# Side-chain replacements in a minibinder against an Acidobacteriota transcriptional repressor

The target is a transcriptional repressor from Acidobacteriota, or possibly one domain of it.

Target sequence: MKQRRQSPGKQTNASEPPLTRQRQAVLDVVRSGDTHPTAAEVFAAARKRLPAISFATVYNSLRYLKEAGLVREIPFGNGASRYDRETDRHDHAICSSCGKLVDFDLPGTVSLMRSAARTSRFKPQSVHLTLVGLCPKCSK

Starting binder sequence: GAAGFVAFARNFAVYAGGPSAEEEALFAEIEALLNRFGLPDDDPRVQRLLRRLDRLLNRQMRRYERRQRRRQQ

This is the structural model for those sequences.
């Protein structure tokens, strides 16, 4: 089906250009539900929306959306990333055994950030904490 | 980058039933070009292998989808 409708002529201040159809489909997948899909889950779901979408297009779309600040990548060791529709600062706990992922906010991270900045001599712009360990089920 | 694409592809291959021998060979060849030989992401040899990997993964996904449809019939 061809969409004759062009992008709206209006742009808000500091707004980004409209997303391509492929990028929008990928964003919609990440935004659907309250899950943190893996790259593979994003690809499978994106193909349901756009059957012709390629693996490379899904990867490049996720990369674009991350760089544009529309999704956040949650790295998990060995390159297995999950994608988060929430771009506000919050922390994640990941079970190293079963992959369960939980959002949380840890009080006191400002103090930790200050300590890290002093030690590294960096001027910090953001900090993200990922706790890796065993969930209650896997730790018994 | 190219290393990120390969990591993404490895994760997908496991999801779709495990990497084939051809996929494993491509992963290894791309990683060797990037890590052992230090080629940049935009090197024509790296890009050619990434396109081959992309085609292979798209075929694998279509096979996976056909299996899922048969199981639901």
């Amino acid at each position: 089906m061809k969409q004759r409708r062009q992008s709206p002529g209006k742009q808000t201040n500091a707004s980004e250009p409209p997303l391509t159809r492929q990028r929008q489909a990928v964003l919609d997948v990440v935004r659907s539900g309250d899950t943190h899909p893996t790259a593979a889950e994003v690809f499978a779901a994106a193909r349901k929306r756009l059957p012709a979408i390629s693996f490379a297009t899904v990867y490049n779309s996720l990369r674009y959306l991350k760089e544009a600040g529309l999704v956040r990548e949650i790295p998990f060791g060995n390159g297995a990333s999950r994608y988060d529709r929430e771009t506000d600062r919050h922390d994640h706990a990941i079970c190293s055994s079963c992959g369960k992922l939980v959002d949380f906010d840890l009080p006191g991270t400002v103090s930790l950030m200050r300590s890290a900045a002093r030690t590294s001599r960096f001027k910090p712009q953001s900090v993200h904490l990922t706790l890796v360990g065993l969930c209650p089920k896997c730790s018994k | 980058g190219a290393a990120g694409f390969v990591a993404f592809a490895r994760n997908f291959a496991v999801y779709a039933g495990g990497p084939s021998a051809e996929e494993e060979a491509l992963f290894a060849e791309i990683e060797a070009l990037l890590n052992r030989f230090g080629l940049p992401d935009d090197d024509p040899r790296v890009q050619r292998l990434l396109r081959r990997l992309d085609r292979l993964l798209n075929r694998q996904m279509r096979r996976y989808e056909r299996r899922q449809r048969r199981r639901q019939q």

The structures and binding changes described here all come from a predictive model, not from measurement.

1. Replacing Phe12 with Gln in the binder's first helix is predicted to diminish binding relative to the starting design, which serves as the reference. The phenyl ring lies against target Ala40, Phe43 and Phe55. Glutamine keeps Phe55 but trades the other two for Ala39, where it also forms a hydrogen bond to the backbone. Several contacts elsewhere rearrange, and the new hydrogen bonding apparently fails to repay the lost packing.

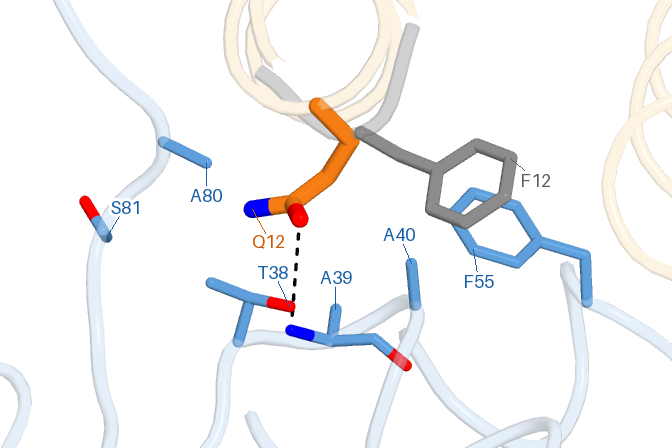
Phe12 to Gln near target Ala39, Ala40 and Phe55, with the old binder overlaid on the new pose, the old side chain in gray, the new one in orange and target residues in blue. Dashes in these pictures mark polar contacts in a single prediction; only those that persist from model to model count as bonds in the text.

2. A candidate combining Gly4 to Pro, Ala9 to Met and Leu57 to Phe is predicted to bind far more weakly. In the reference, Gly4 only grazes target Tyr59, while Ala9 in helix 1 and Leu57 in helix 3 both meet target Phe55. The candidate cannot be placed reliably on the target. Larger side chains may crowd Phe55, and proline may disturb the helix, but these effects cannot be separated.

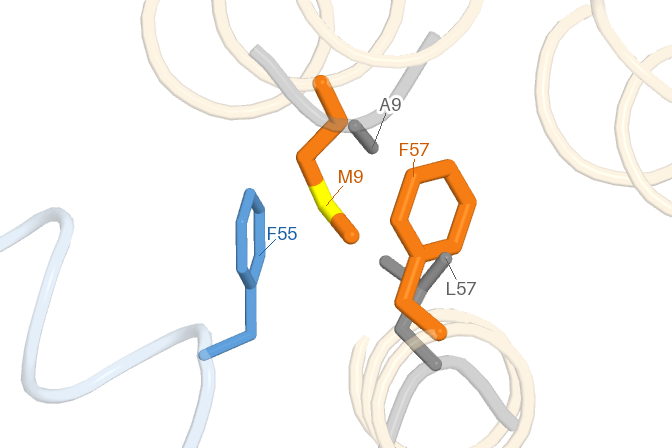
Leu57 to Phe and Ala9 to Met beside target Phe55.

3. The calculation strongly disfavors Gly4 to Glu, Ala9 to Tyr and Asp54 to Tyr together. Asp54, in helix 3, normally hydrogen bonds to the backbone of target Phe55 and Ala56, a task suited to a short carboxylate. A bulky tyrosine is unlikely to reproduce that geometry, and another at position 9 may not fit beside Phe55. With no dependable model of this complex, both explanations are tentative.

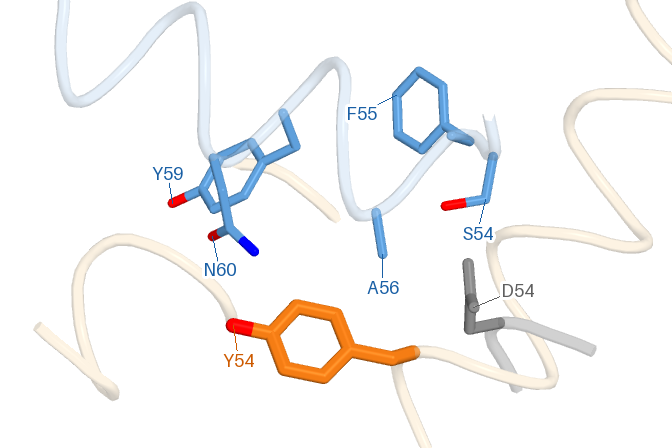
Asp54 to Tyr near target Ser54, Phe55 and Ala56.

4. Gly1 to Tyr, Phe8 to Met, Ala9 to Ile and Asn58 to Val are jointly predicted to diminish binding sharply. In the reference, Phe8 in helix 1 contacts target Ala39, Phe55, Tyr59 and Leu62, while Asn58 in helix 3 touches target Ser54 and hydrogen bonds to the Phe55 backbone. Valine's side chain cannot make that bond. The binding arrangement is unresolved, however, and no single replacement can be blamed.

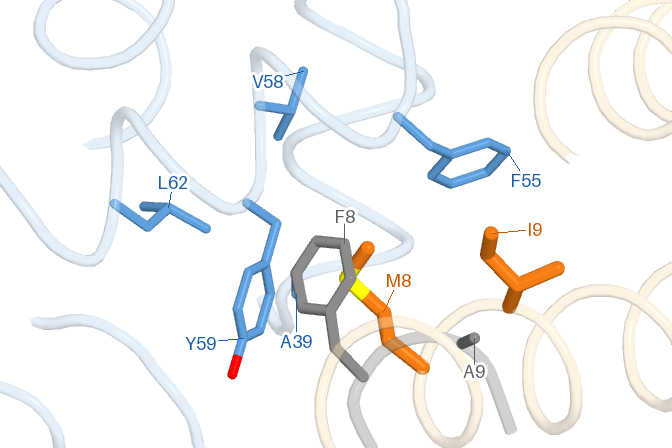
Phe8 to Met and Ala9 to Ile among target Ala39, Phe55, Tyr59 and Leu62.

5. With Gly1 to Tyr, Phe5 to Tyr, Phe8 to Val and Asn58 to Phe, predicted binding is essentially unchanged. At the binder's amino terminus, Tyr1 exchanges glycine's backbone hydrogen bond with target Tyr59 for packing against Tyr59, Asn60 and Arg63 and a hydrogen bond to Asn60. Tyr5 keeps its neighbors and adds a backbone hydrogen bond to Tyr59. Val8, however, no longer reaches target Ala39 or Leu62, and Phe58 leaves target Ser54 and Phe55 for Arg47, Ala52 and Ile53. Gains and losses may cancel, and the reference stays as it is.

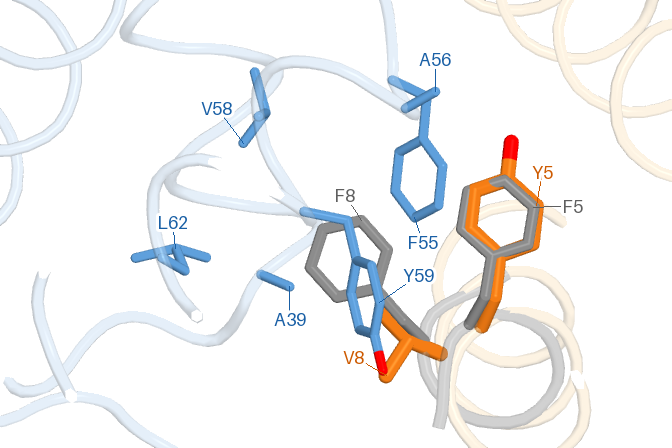
Phe8 to Val and Phe5 to Tyr near target Phe55, Ala56, Tyr59 and Leu62.

6. The candidate carrying only Phe5 to Tyr is predicted to bind more weakly. Either ring at this helix 1 position rests against target Phe55, Ala56 and Tyr59, although binder Asp54 now loses its packing with Ala56. The added hydroxyl gains no hydrogen bond to the target, so it may bring a polar group to a largely nonpolar surface without compensation.

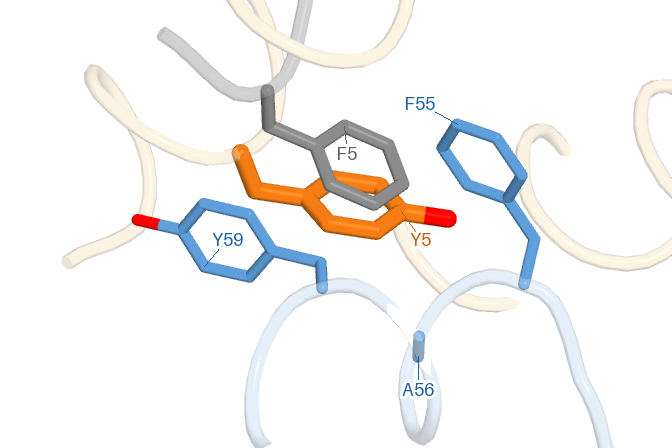
Phe5 to Tyr against target Phe55, Ala56 and Tyr59.

7. Asp54 to Leu is disfavored by the calculation. Leucine touches target Phe55 but cannot maintain aspartate's hydrogen bonds to the backbone of Phe55 and Ala56. One helical turn away, binder Asn58 also loses its contact with target Ser54 and its bond to Phe55. This stretch of target backbone seems to need a polar partner more than additional hydrophobic cover.

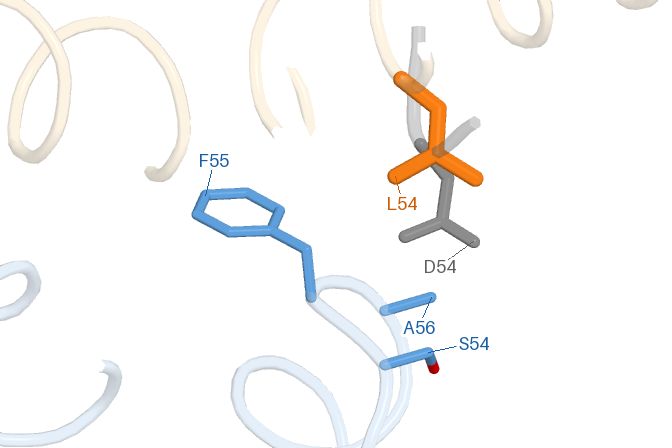
Asp54 to Leu beside target Ser54, Phe55 and Ala56.

8. Combining Phe5 to Tyr, Ala7 to Gly, Asp54 to Gln and Glu65 to Phe is predicted to diminish binding greatly. No trustworthy pose emerges, but the reference suggests possible costs. Phenylalanine cannot preserve the salt bridge from Glu65 in helix 3 to target Arg47, and glutamine may be too long for the hydrogen bonds at position 54. Ala7 has no consistent target contact, though glycine there could loosen helix 1, and Tyr5 is already disfavored alone.

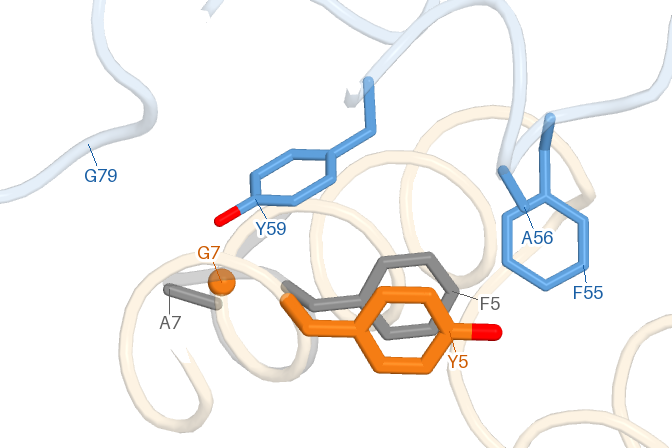
Phe5 to Tyr and Ala7 to Gly with target Phe55, Ala56, Tyr59 and Gly79.

9. The single replacement Ala9 to Ile is strongly disfavored by the calculation. Alanine's methyl group sits against target Phe55, and with isoleucine the model finds no convincing complex. The likely reason is that a larger, branched side chain has no room there. Enlarging position 9 could therefore also contribute to the losses in candidates 2, 3 and 4.

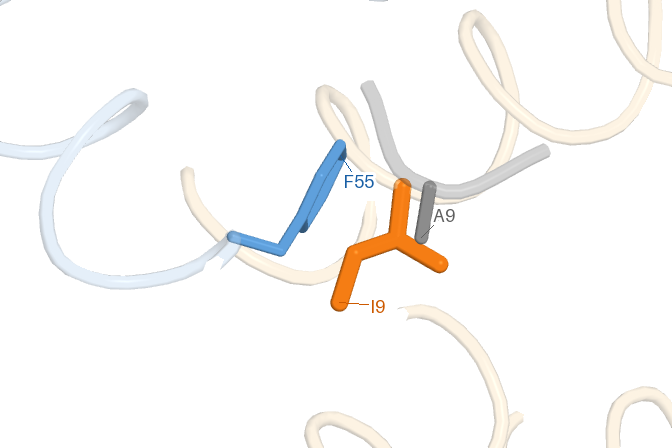
Ala9 to Ile next to target Phe55.

10. A candidate with Ala7 to Val, Phe8 to Tyr, Ala9 to Leu and Phe12 to Gly is predicted to bind much more weakly. All four lie in helix 1, and their new contacts cannot be established. Glycine removes the ring that covers target Ala40, Phe43 and Phe55 and may destabilize the helix, while leucine again adds bulk at position 9. The starting design remains the reference.

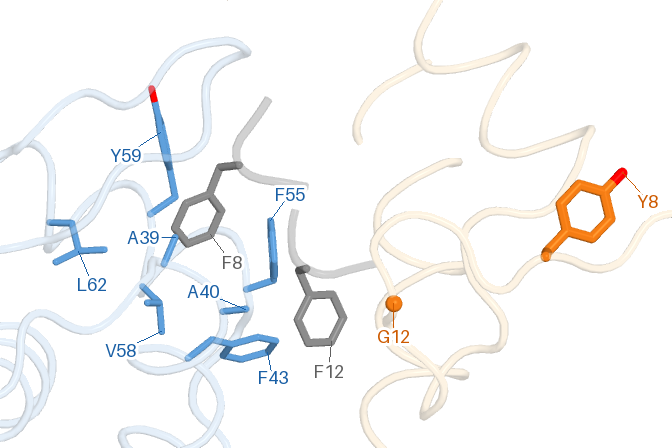
Phe8 to Tyr and Phe12 to Gly, overlaid on the reference pose, near target Ala40, Phe43, Phe55 and Tyr59.

11. Together, Asn11 to Asp, Phe12 to Gln and Asp54 to Asn are predicted to boost binding. In helix 1, Asp11 settles against target Ala80, which asparagine only brushes. Gln12 retains target Phe43 and Phe55, and Asn54 keeps the packing and backbone hydrogen bond with target Ala56, though not the bond to Phe55. Elsewhere, binder Phe8 gains target Tyr83, and binder Arg62 is no longer close to target Arg47, which may relieve charge repulsion. Because Gln12 alone is disfavored, the benefit seems to depend on one or both of its companions. All three replacements enter the new reference.

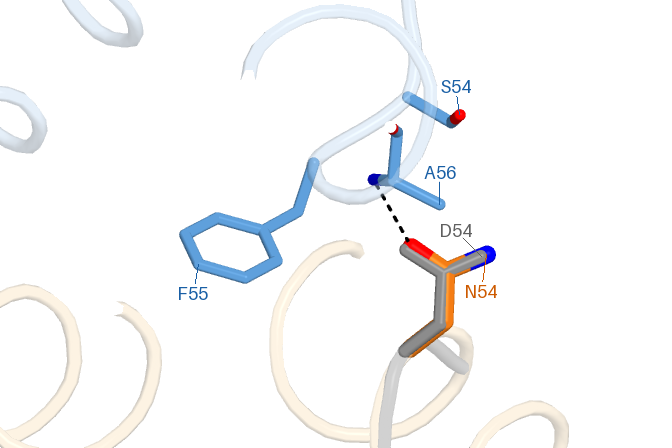
Asp54 to Asn beside target Ser54, Phe55 and Ala56.

12. On this background, Phe8 to Met is favored by the calculation. Methionine preserves the ring's contacts with target Ala39, Phe55 and Tyr59 while giving up Tyr83. The contacts alone do not explain the gain, although a flexible nonpolar chain may fit beside the target's aromatic rings more easily than a rigid ring does. This candidate becomes the reference.

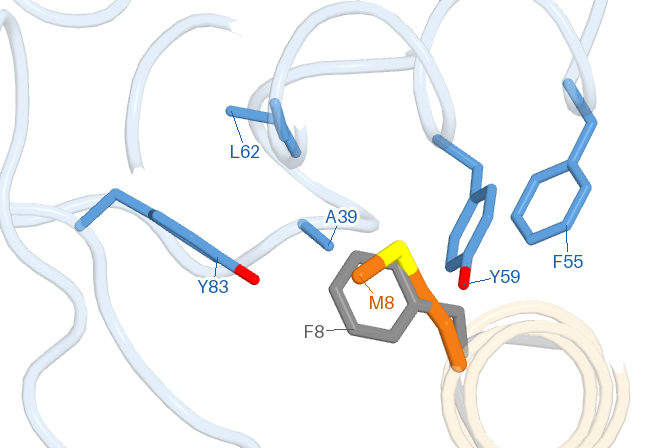
Phe8 to Met among target Ala39, Phe55, Tyr59 and Tyr83.

13. With Glu65 to Pro, the binder is predicted to bind far more weakly. The salt bridge and packing with target Arg47 disappear, and proline meets target Glu41 in a shifted pose. Binder Gln12 and Tyr15 gain contacts along target Thr38 to Ala40, but Ala9, Asp11 and Gln12 part from target Phe55, Ala80 and Phe43, respectively. Besides removing the charge, proline probably distorts helix 3, since it lacks the backbone amide hydrogen that helices rely on.

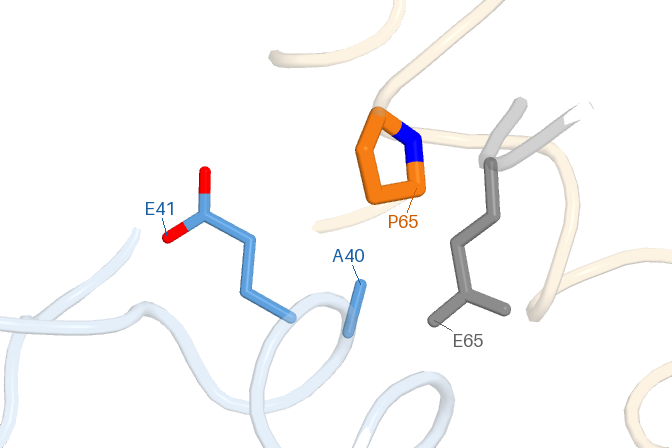
Glu65 to Pro near target Ala40 and Glu41, with the old binder overlaid on the new pose.

14. The candidate with Gly4 to Ser, Met8 to Ala, Val14 to Ala and Asn35 to Thr is predicted to bind more tightly. Ala8 still meets target Phe55 and Tyr59 but not Ala39, and Ser4, like glycine, only skims Tyr59. Positions 14 in helix 1 and 35 in helix 2 have no lasting target contact before or after. Binder Gly1 loses its hydrogen bond to Tyr59 and Ala9 eases away from Phe55, so the contacts offer no clear reason for the gain. Helix 1 may be steadier with alanine in place of valine and serine in place of glycine, but no replacement is tested separately. All four are carried into the reference.

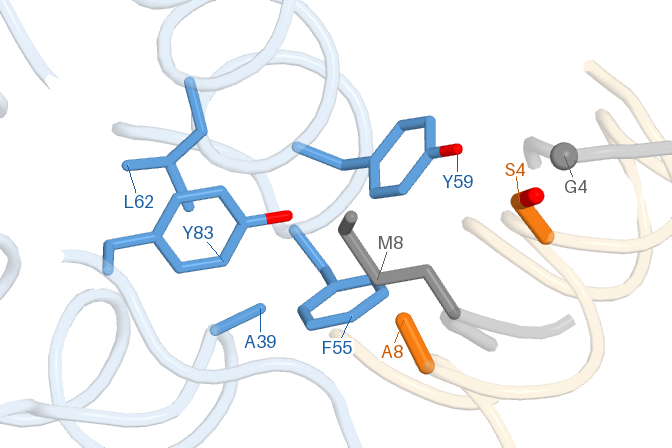
Met8 to Ala and Gly4 to Ser near target Ala39, Phe55 and Tyr59.

15. Introducing Phe5 to Met, Ala9 to Val and Glu65 to Gln is predicted to diminish binding severely. In the reference, Phe5 covers target Phe55, Ala56 and Tyr59 and makes a backbone hydrogen bond to Tyr59. Methionine lacks its flat aromatic face, glutamine lacks the charge that pairs with target Arg47, and valine adds a branch beside Phe55. Any of these could matter, as the candidate's placement is too uncertain to interpret.

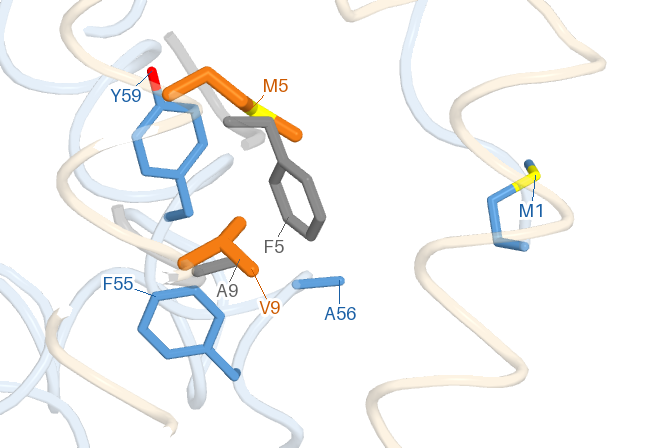
Phe5 to Met and Ala9 to Val with target Phe55, Ala56 and Tyr59.

16. Asn54 to Leu is heavily disfavored by the calculation. Leucine lies against target Phe55 and Ala56 but forfeits the hydrogen bond to the Ala56 backbone. Binder Leu57 also loses Phe55, and Asn58 loses both its Ser54 contact and its bond to the Phe55 backbone. The resemblance to candidate 7 suggests that a short polar residue at position 54 helps seat this whole segment of helix 3.

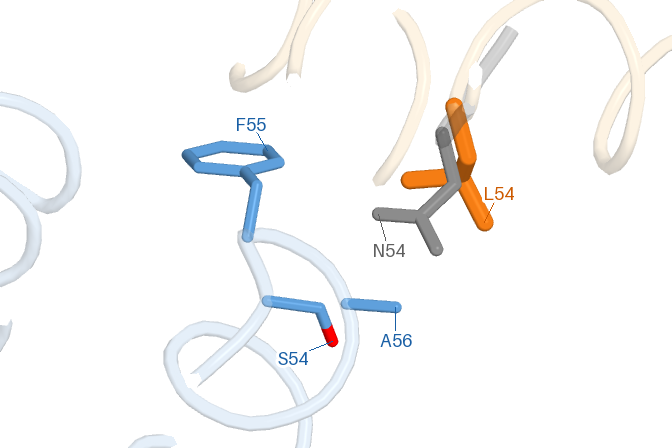
Asn54 to Leu beside target Ser54, Phe55 and Ala56.

17. Changing Glu65 to Tyr gives a candidate predicted to bind more weakly. Glutamate both lies along target Arg47 and pairs with its positive charge, whereas the neutral tyrosine makes only glancing contact. Since tyrosine leaves normal helical hydrogen bonding possible, this result points more directly than the proline replacement to the value of the Arg47 interaction.

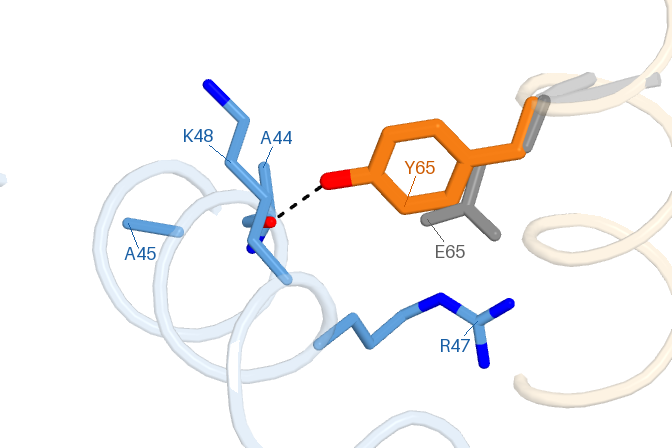
Glu65 to Tyr near target Ala44, Arg47 and Lys48.

18. Phe5 to Met, Ala8 to Glu, Gln12 to Tyr and Asn54 to Pro are together predicted to diminish binding steeply. The model settles on no reliable arrangement. Judging from the reference, Glu8 would bring a charge against target Phe55 and Tyr59, and Tyr12 would add bulk where glutamine now meets target Ala40, Phe43 and Phe55. Pro54 would remove the hydrogen bond to target Ala56 and might bend helix 3, while Met5 sacrifices aromatic packing.

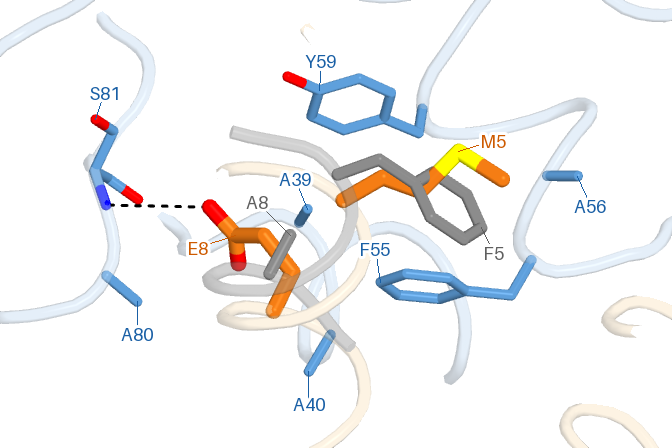
Ala8 to Glu and Phe5 to Met near target Ala39, Phe55, Ala56 and Tyr59.

19. A candidate bearing Ser4 to Phe, Gln12 to Trp, Leu50 to Trp and Met61 to Asp is predicted to bind much more weakly. In the reference, Met61 in helix 3 rests on target Phe43 and Ala44, a nonpolar patch poorly suited to a short, charged aspartate. Trp12 may crowd the same region, while the other new rings replace residues with little or no target contact. Without a credible pose the cause remains open, and the reference is retained.

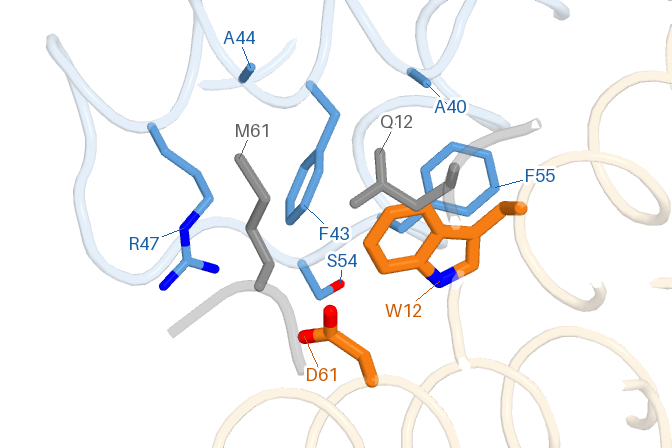
Gln12 to Trp and Met61 to Asp near target Ala40, Phe43, Ala44 and Phe55.

The best design overall is candidate 14, which has a confidently modelled interface and is predicted to bind far more tightly than the starting design. Its net replacements are Gly4 to Ser, Phe8 to Ala, Asn11 to Asp, Phe12 to Gln, Val14 to Ala, Asn35 to Thr and Asp54 to Asn.

Final binder sequence: GAASFVAAARDQAAYAGGPSAEEEALFAEIEALLTRFGLPDDDPRVQRLLRRLNRLLNRQMRRYERRQRRRQQ

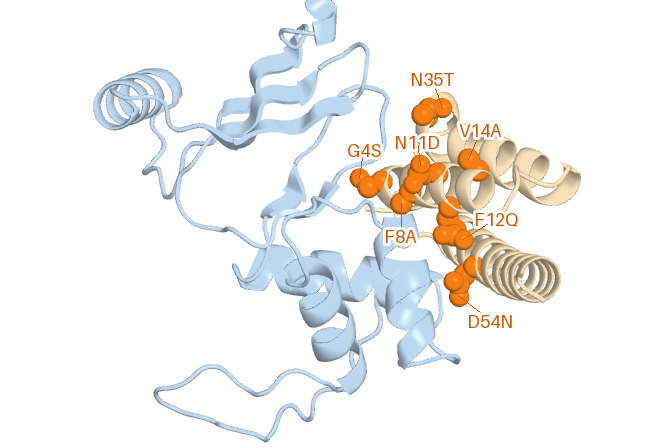
The whole final complex, with the target in pale blue, the binder in pale orange and side chains that differ from the start as orange spheres.

The predictions favor a binder that covers the target's nonpolar surface around Phe43, Phe55 and Tyr59 without crowding it. Binder Phe5, Ala8, Leu57 and Met61 provide much of this cover, with Tyr15 extending it to target Ala40 and Ala44. Phenylalanine is preferred to tyrosine at position 5, whereas position 8 needs no ring: methionine is favored there, and alanine serves in combination with other changes. Gln12 against the same surface and Asp11 beside target Ala80 are supported only as a group with Asn54.

The predictions also favor polar anchors on helix 3: a short hydrogen-bonding side chain, Asn or Asp, at position 54, Asn58 against the target's Phe55 backbone, and Glu65 paired with target Arg47. They argue against leucine at position 54, against giving up the salt bridge at 65, and against enlarging Ala9, where isoleucine alone causes a large predicted loss. Every candidate that introduces proline into an interface helix is also strongly disfavored.